# A minibinder against a type II secretion protein E domain

The target is a bacterial type II secretion system protein E domain-containing protein from Enterobacterales.

Target sequence: MIDLTGVYHKRCVVLSTLHTNSAAGAVTRLRDMGVEPFLLATSLLGVMAQRLVRKLCPQCRRPVTAGAEEPLPAGSQFFRPGGCPACNFTGYRGRTAIHELLLVDDPLRSAILHGEDEAGMTQRLGGATLYQNGLERVLAGITSLEEVTRVTRRS

Starting binder: QDDKEEEIKELIEAFKKFVKEVSKFHKVKIDIDKFVKEVEEEVKEMMENDDDDDFYIFIVLKI

Here is the predicted structure of the unmutated complex.
């Protein structure tokens, strides 16, 4: 049985203001901070990275249909920010989280042990990235493409 | 309602789902109730000193 409380507070970067771009980046960061690769590879079960995005104001969001240029299924409805008194003309009210999960399987454990870089570990997510999770929020009308692109630096 | 409280709830719900996914994947039992309150307190502290774009990183280790 793993006691997660002591681990999150005392032995690693837990809920940090340190900027990492991904769950894989957190693994790289832990190694850079001096956690031995063997200990990390044998002890780490999973990493979740979360980012906050602003939620569209429900009173003024504007429906748009996705064309060929959008990273959404063609014909999908999504929304863009508007601007109204209810949102102080920002187009947004409140924030919600998007996330990605890095579950440590045997191949990833080996990659950690042998010092694989962030890019290599990110490829192992198989498309379950922060960006893809963010697009689900966009299709649900919760946030905008602009917000997801901003926090994930999608190119 | 307090926007900060809703944001904290969003992060904690995602954290709970994450722990359940880890538990299922590795077939280990993780008693989430023992540490959710402490995680919530840590999130509150981080949000008080936070930039808008900070990542919230949660890590599960086997001891």
């Amino acid at each position: 049985m793993i006691d997660l409380t002591g681990v999150y507070h005392k032995r690693c970067v837990v809920l940090s203001t340190l900027h990492t771009n991904s769950a894989a980046g957190a693994v790289t960061r832990l190694r850079d901070m001096g956690v031995e690769p063997f200990l990390l590879a044998t002890s780490l079960l999973g990493v979740m990275a979360q980012r906050l995005v602003r939620k569209l104001c429900p009173q003024c969001r504007r429906p748009v249909t996705a064309g060929a240029e959008e990273p959404l299924p063609a014909g999908s409805q999504f929304f863009r920010p508007g601007g109204c008194p209810a949102c102080n003309f920002t187009g947004y009210r409140g924030r919600t989280a998007i996330h990605e999960l890095l579950l440590v399987d045997d191949p990833l454990r080996s990659a950690i042990l042998h010092g694989e870089d962030e890019a290599g570990m990110t490829q192992r997510l198989g498309g379950a990235t922060l960006y893809q999770n963010g697009l689900e929020r966009v299709l649900a009308g919760i946030t905008s493409l602009e917000e997801v692109t901003r926090v994930t630096r999608r190119s | 309602q307090d926007d900060k409280e809703e944001e904290i709830k969003e992060l904690i719900e995602a954290f709970k789902k994450f722990v359940k996914e880890v538990s299922k994947f590795h077939k280990v039992k993780i008693d989430i109730d023992k540490f959710v309150k402490e995680v919530e307190e840590e999130v509150k502290e981080m949000m008080e000193n936070d930039d808008d774009d900070d990542f919230y990183i949660f890590i599960v280790l086997k001891i």

The site centres on the target strand from L45 to L52, flanked by L15 to T20 and R95 to D105. The 63-residue binder, built from two helices and a strand, pairs its strand with the target's and lays its first helix alongside. All structures here are computer models, and every effect on binding is predicted from them rather than measured.

## The strand and its surroundings

Within the binder, the combination V39Y, D54Y and V60S leaves predicted affinity about the same. Y39, in the second helix, gains a hydrogen bond to target Q50, while loop residue 54 trades its bond to target H19 for contact with T20, N21 and R51. In the strand, S60 pairs with target V14, whereas valine paired with L45 and G46. The binder sits differently, and gains may offset losses. The starting binder remains the best design so far.

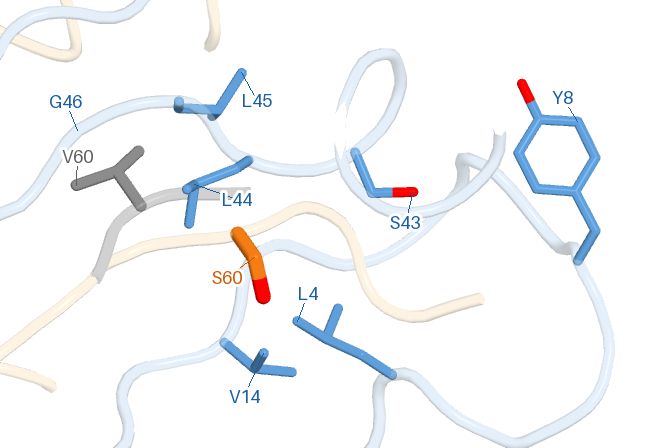
V60S near target V14, L44 and L45, with the old side chain gray, the new one orange and target residues blue. Only one of the repeated predictions is pictured each time, with dashes for its possible hydrogen bonds; a bond that most other predictions lack is treated as absent in the text.

Relative to the best design so far, V28L makes the predicted interaction neither stronger nor weaker. The longer loop side chain reaches target L45, where valine had no lasting contact, but this is not enough for the mutation to be kept.

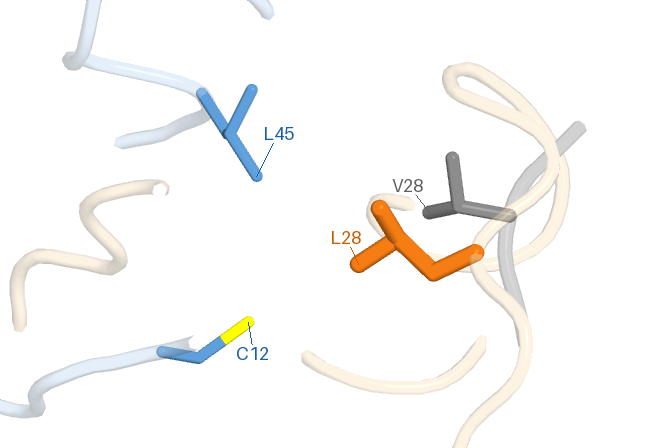
V28L with target C12 and L45.

Predicted binding after Y56I, I59T and V60E deteriorates. All three lie in the strand. Residue 56 loses its backbone pairing with target Q50, residue 60 loses its pairing with L45 and G46, and T59 only grazes the target, as isoleucine did. The binder moves, and disrupted strand pairing is a plausible cause, though no single mutation can be blamed.

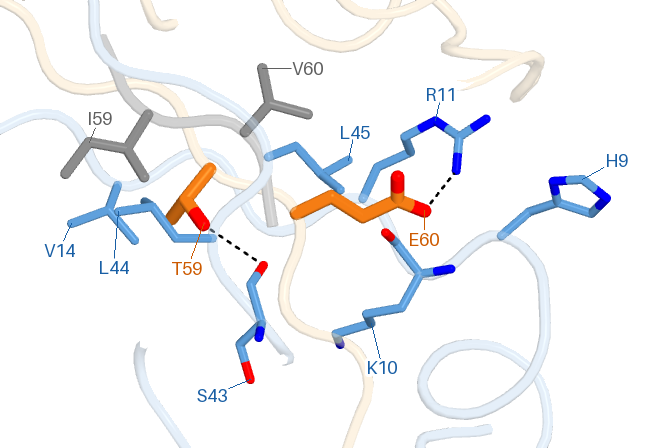
V60E and I59T near target R11, V14, L44 and L45.

## The first helix

The modelled interaction between the target and the L11Q mutant is essentially unaffected. Leucine lies against target Q50 and L52, whereas glutamine leaves L52 but stays on Q50 and hydrogen-bonds to it. A polar side chain seems acceptable here if it finds a partner, but leucine is retained.

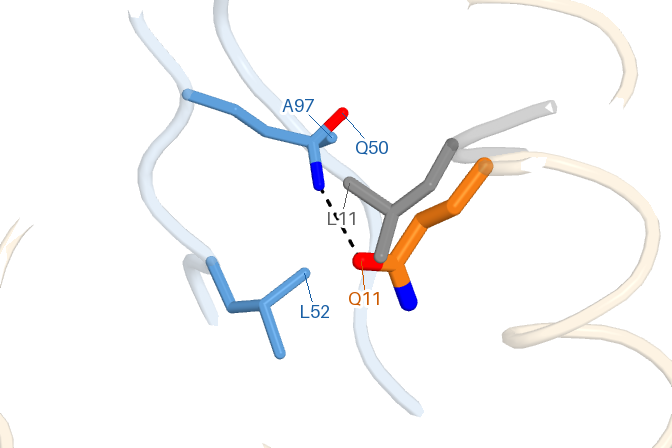
L11Q with target Q50, L52 and A97.

Together, F15Q, E38L and M47E decrease the binder's predicted affinity. Q15 rests against target M48 and bonds to Q50, both of which phenylalanine only brushed. In the second helix, L38 reaches target V14, while E47 loses methionine's faint contact with L52 and R95. Binder A14 also leaves target M48. The contacts do not clearly explain the decline, although removing two hydrophobic side chains might unsettle the binder's own fold.

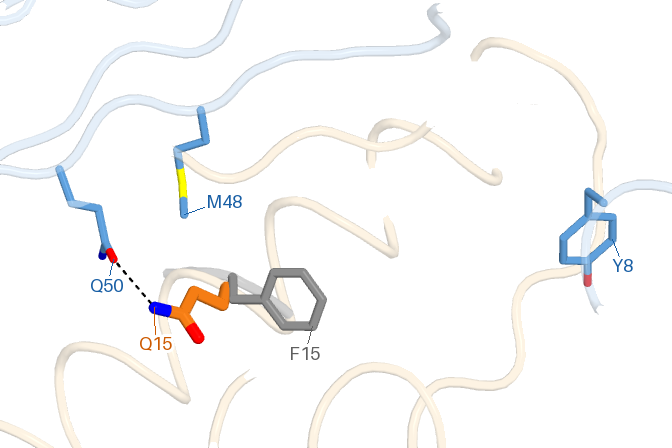
F15Q with target Y8, M48 and Q50.

Compared with the best design so far, H26L makes the predicted interaction much weaker. Histidine, at the end of the first helix, lies against target L45 and hydrogen-bonds to the backbone of L45 and V104. Leucine keeps the nonpolar contact but cannot make those bonds. Since this is the only mutation, the polar link to the target backbone appears to be an important anchor.

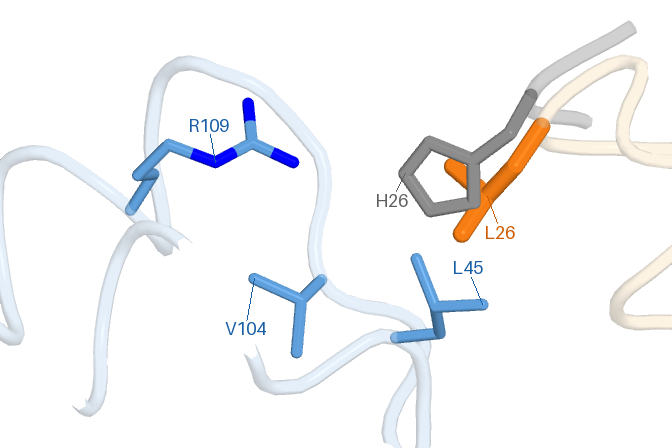
H26L with target L45, V104 and R109.

## The strand and the second helix

Predicted binding after F58M remains comparable. Both side chains sit against target L15 and M48, and the strand's backbone pairing with M48 survives. Hydrophobic bulk seems sufficient here, with or without a ring.

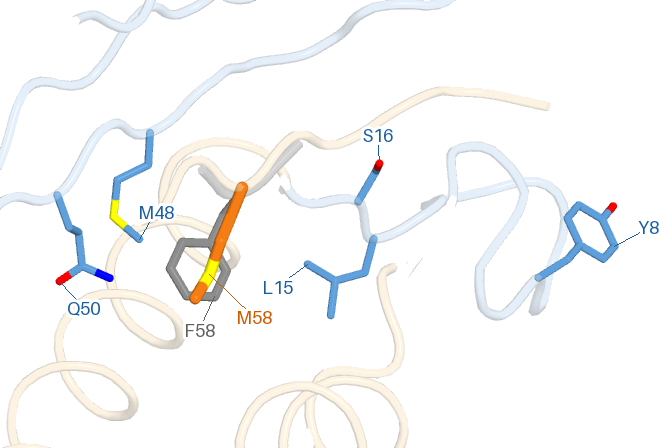
F58M near target L15, M48 and Q50.

The interaction between the target and the L61M mutant is predicted to be largely unchanged. Near the strand's end, methionine keeps leucine's contact with target L44, adds S43 and pairs through its backbone with C12. Binder K62 loses its packing against S43, which may offset the gain.

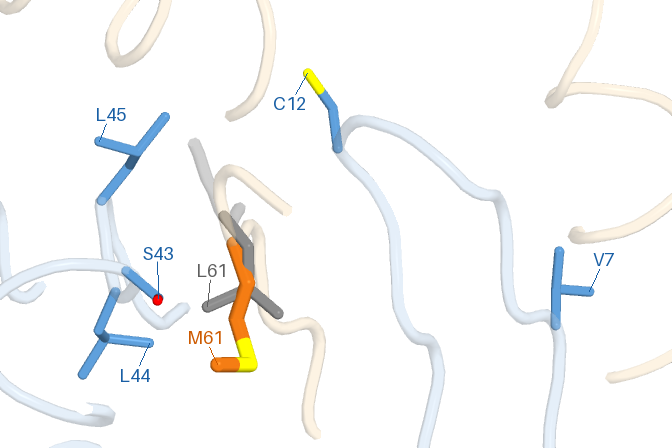
L61M near target C12, S43 and L44.

Within the binder, V43L does not appreciably alter predicted affinity. Leucine reaches from the second helix to target L15, which valine did not engage, but this small hydrophobic addition seems to count for little.

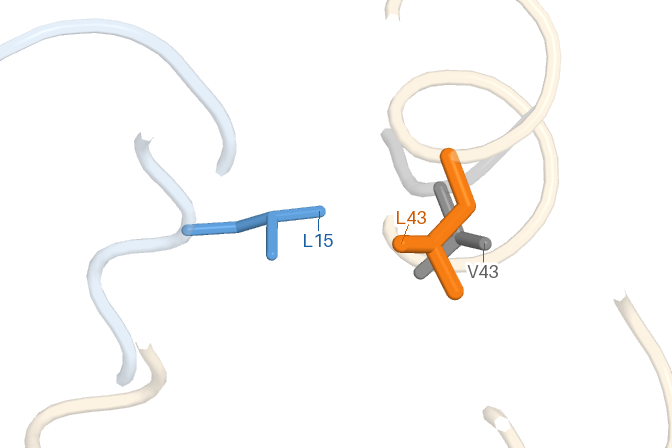
V43L with target L15.

Relative to the best design so far, L61F makes the modelled interaction neither stronger nor weaker. The ring extends leucine's contact with target L44 to V14, L40 and S43, and the backbone pairs with C12. As with methionine, the site seems to accommodate a different hydrophobic side chain without rewarding it. None of these mutations is carried forward.

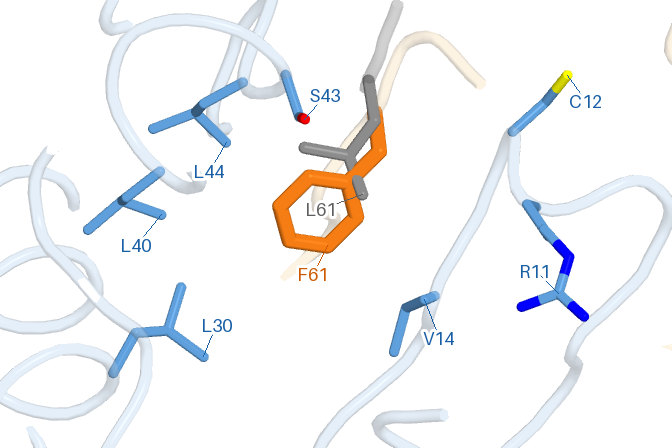
L61F near target V14, L40, S43 and L44.

## The helix faces, strand and connecting loop

Predicted binding after F18Y, V39M and L61K deteriorates. Y18 keeps most of phenylalanine's contacts, with target V47, M48 and L101, and adds hydrogen bonds to the backbone of G46 and V47. M39 settles against target L15. K61 leaves target L44 for L45 and pairs with S43. Leucine, methionine and phenylalanine all cover L44, so a charge at 61 is a reasonable suspect, but its effect is not isolated.

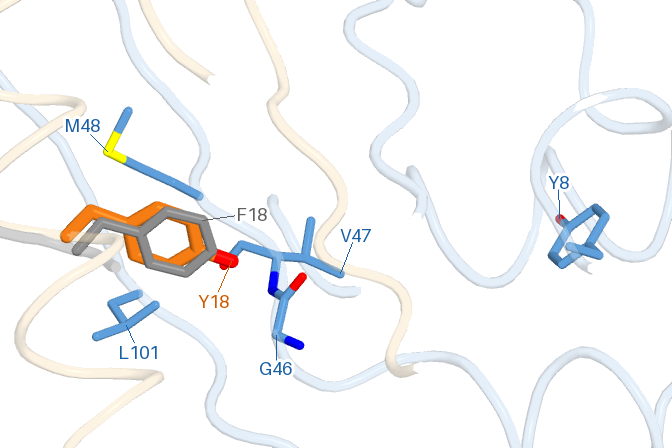
F18Y near target G46, V47, M48 and L101.

The modelled interaction between the target and the E10K, L11K, I59L mutant suffers. K10 loses glutamate's hydrogen bond and contact with target T96, and K11 only skims Q50, no longer covering L52. L59 gains backbone pairing with target V14 and contact with V47, but the mutant as a whole is discarded. The lysines may be poorly suited to a surface that already carries target R95.

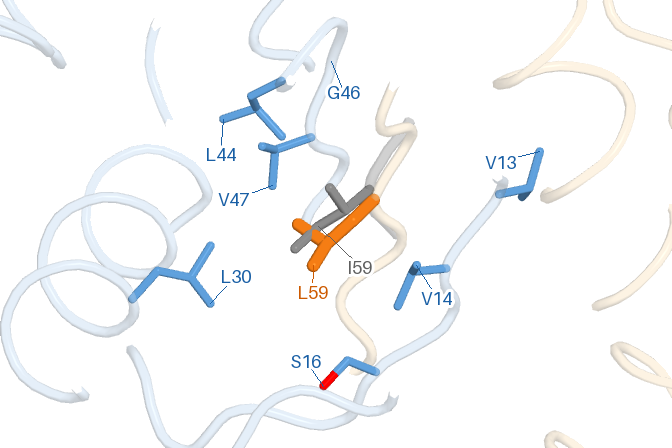
I59L near target V13, V14, L44 and V47.

The K29M mutation leaves the binder's predicted affinity about where it was. Neither side chain in this loop between the helices holds on to the target, which probably explains the indifference. The starting binder is still the best design so far.

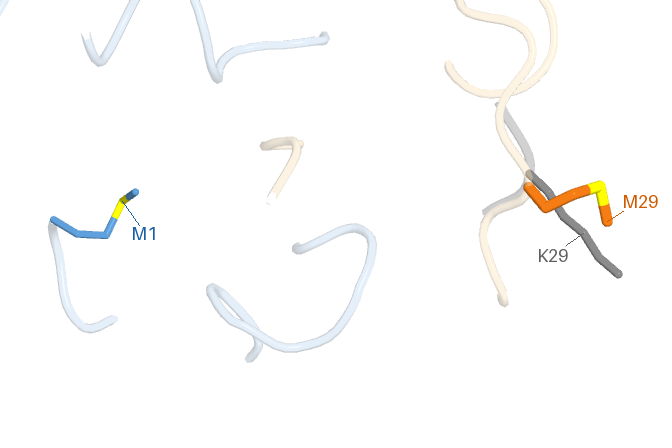
K29M with target M1.

## The acidic loop and the strand

Against the best design so far, D51P makes the predicted interaction stronger. Aspartate has no persistent target contact, and proline only brushes target R95. The changes are nearby: binder D53 gives up its bonds to target R51 and R150, while binder D54 forms a salt bridge with R51 and pairs with and rests against L52. Proline may steady the loop leading into the strand. Similar D54 bonds appear with V28L without benefit, so they are unlikely to be the whole explanation. D51P is carried forward.

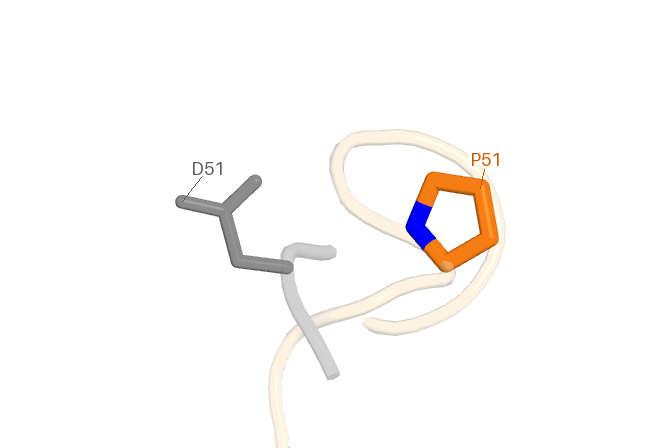
D51P, with the old binder laid onto the new pose and no target residue close enough to be drawn.

Predicted binding after adding D50H, F55N and V60I improves. Loop residue 50 stays clear of the target, and I60 repeats valine's contacts with target L45 and G46. N55 keeps phenylalanine's contact with target R51 and adds hydrogen bonds to the backbone of L18 and T20. A small amide plausibly suits this loop's available backbone groups, though the three mutations share the credit. This mutant becomes the best design so far.

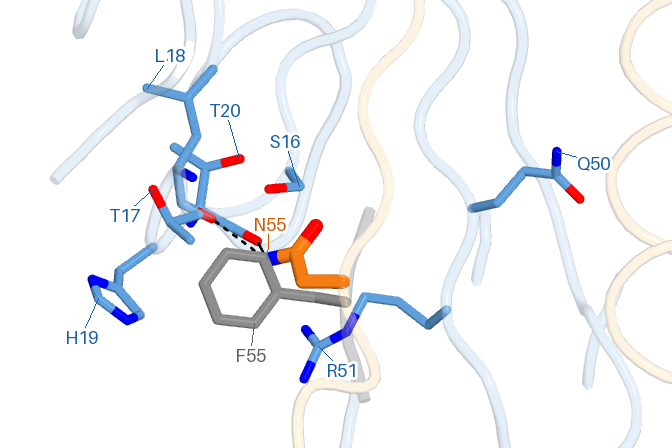
F55N near target L18, H19, T20 and R51.

The interaction between the target and the I60V mutant of this design is predicted to be essentially unaffected. Valine keeps the pairing with target L45 and G46 and also touches C12, while binder N55 loses its bond to target L18. The preceding gain therefore probably comes from D50H, F55N or both. Isoleucine stays.

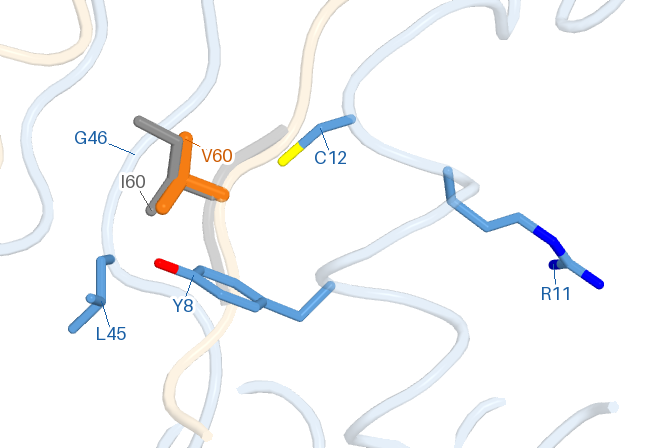
I60V near target C12, L45 and G46.

Within the binder, the combination E7S, E42L and I59A decreases predicted affinity. S7, in the first helix, touches target L52 but loses glutamate's salt bridge and hydrogen bond to R95. Residue 42 is marginal before and after. In the current best design, I59 pairs with target V13 and fits against L15, L44 and V47, whereas alanine keeps only L15. Either the lost charge pair or the reduced hydrophobic contact could account for the decline, and the mutant is set aside.

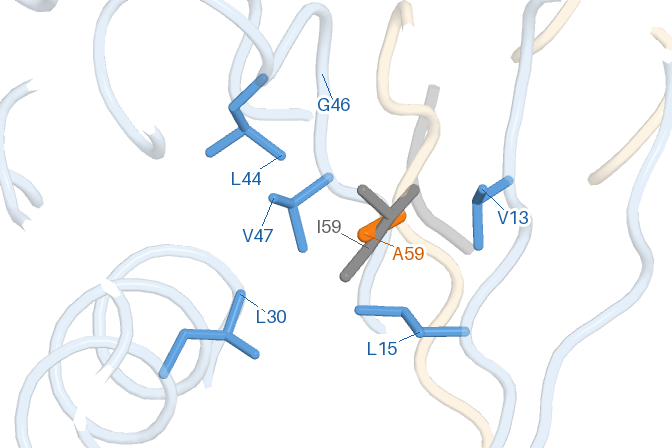
I59A near target V13, L15, L44 and V47.

## The complex as a whole

The best design overall carries D50H, D51P, F55N and V60I. It is predicted to bind far better than the starting binder, and its interface is modelled with confidence.

Final binder: QDDKEEEIKELIEAFKKFVKEVSKFHKVKIDIDKFVKEVEEEVKEMMENHPDDDNYIFIILKI

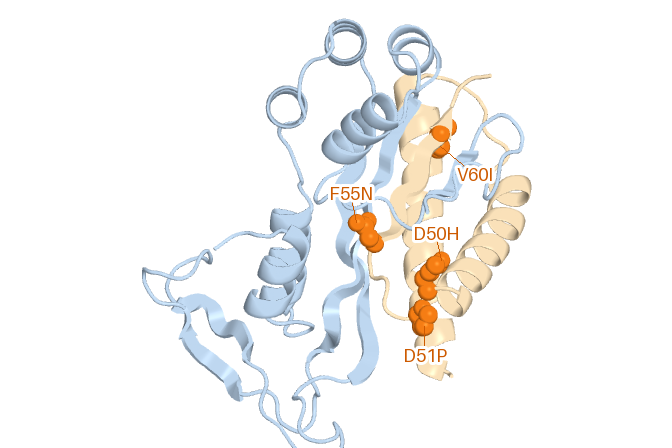
The final complex, with the target pale blue, the binder pale orange and the side chains that differ from the start as orange spheres.

The predictions favor a binder strand, residues 56 to 62, that pairs with the target backbone between S43 and Q50 and, on its other side, between R11 and L15. Hydrophobic side chains suit it: phenylalanine or methionine at 58, isoleucine at 59, valine or isoleucine at 60, and leucine, methionine or phenylalanine at 61. The loop before it does best with proline at 51, and with H50 alongside an N55 that can bond to the target backbone.

On the binder's first helix, the clearest preference is for H26, with its hydrogen bonds to target L45 and V104. The best model also keeps acidic E7 and E10 facing target R95 and T96, and F18 against target M48 and L101.

The predictions argue most strongly against trading H26 for a purely hydrophobic side chain. With less certainty, since these changes come only in combinations, they disfavor lysine at binder positions 10, 11 and 61, glutamate at 60, and small residues at 7 and 59. Extra hydrophobic contact at 28, 43 or 61 brings no clear predicted benefit.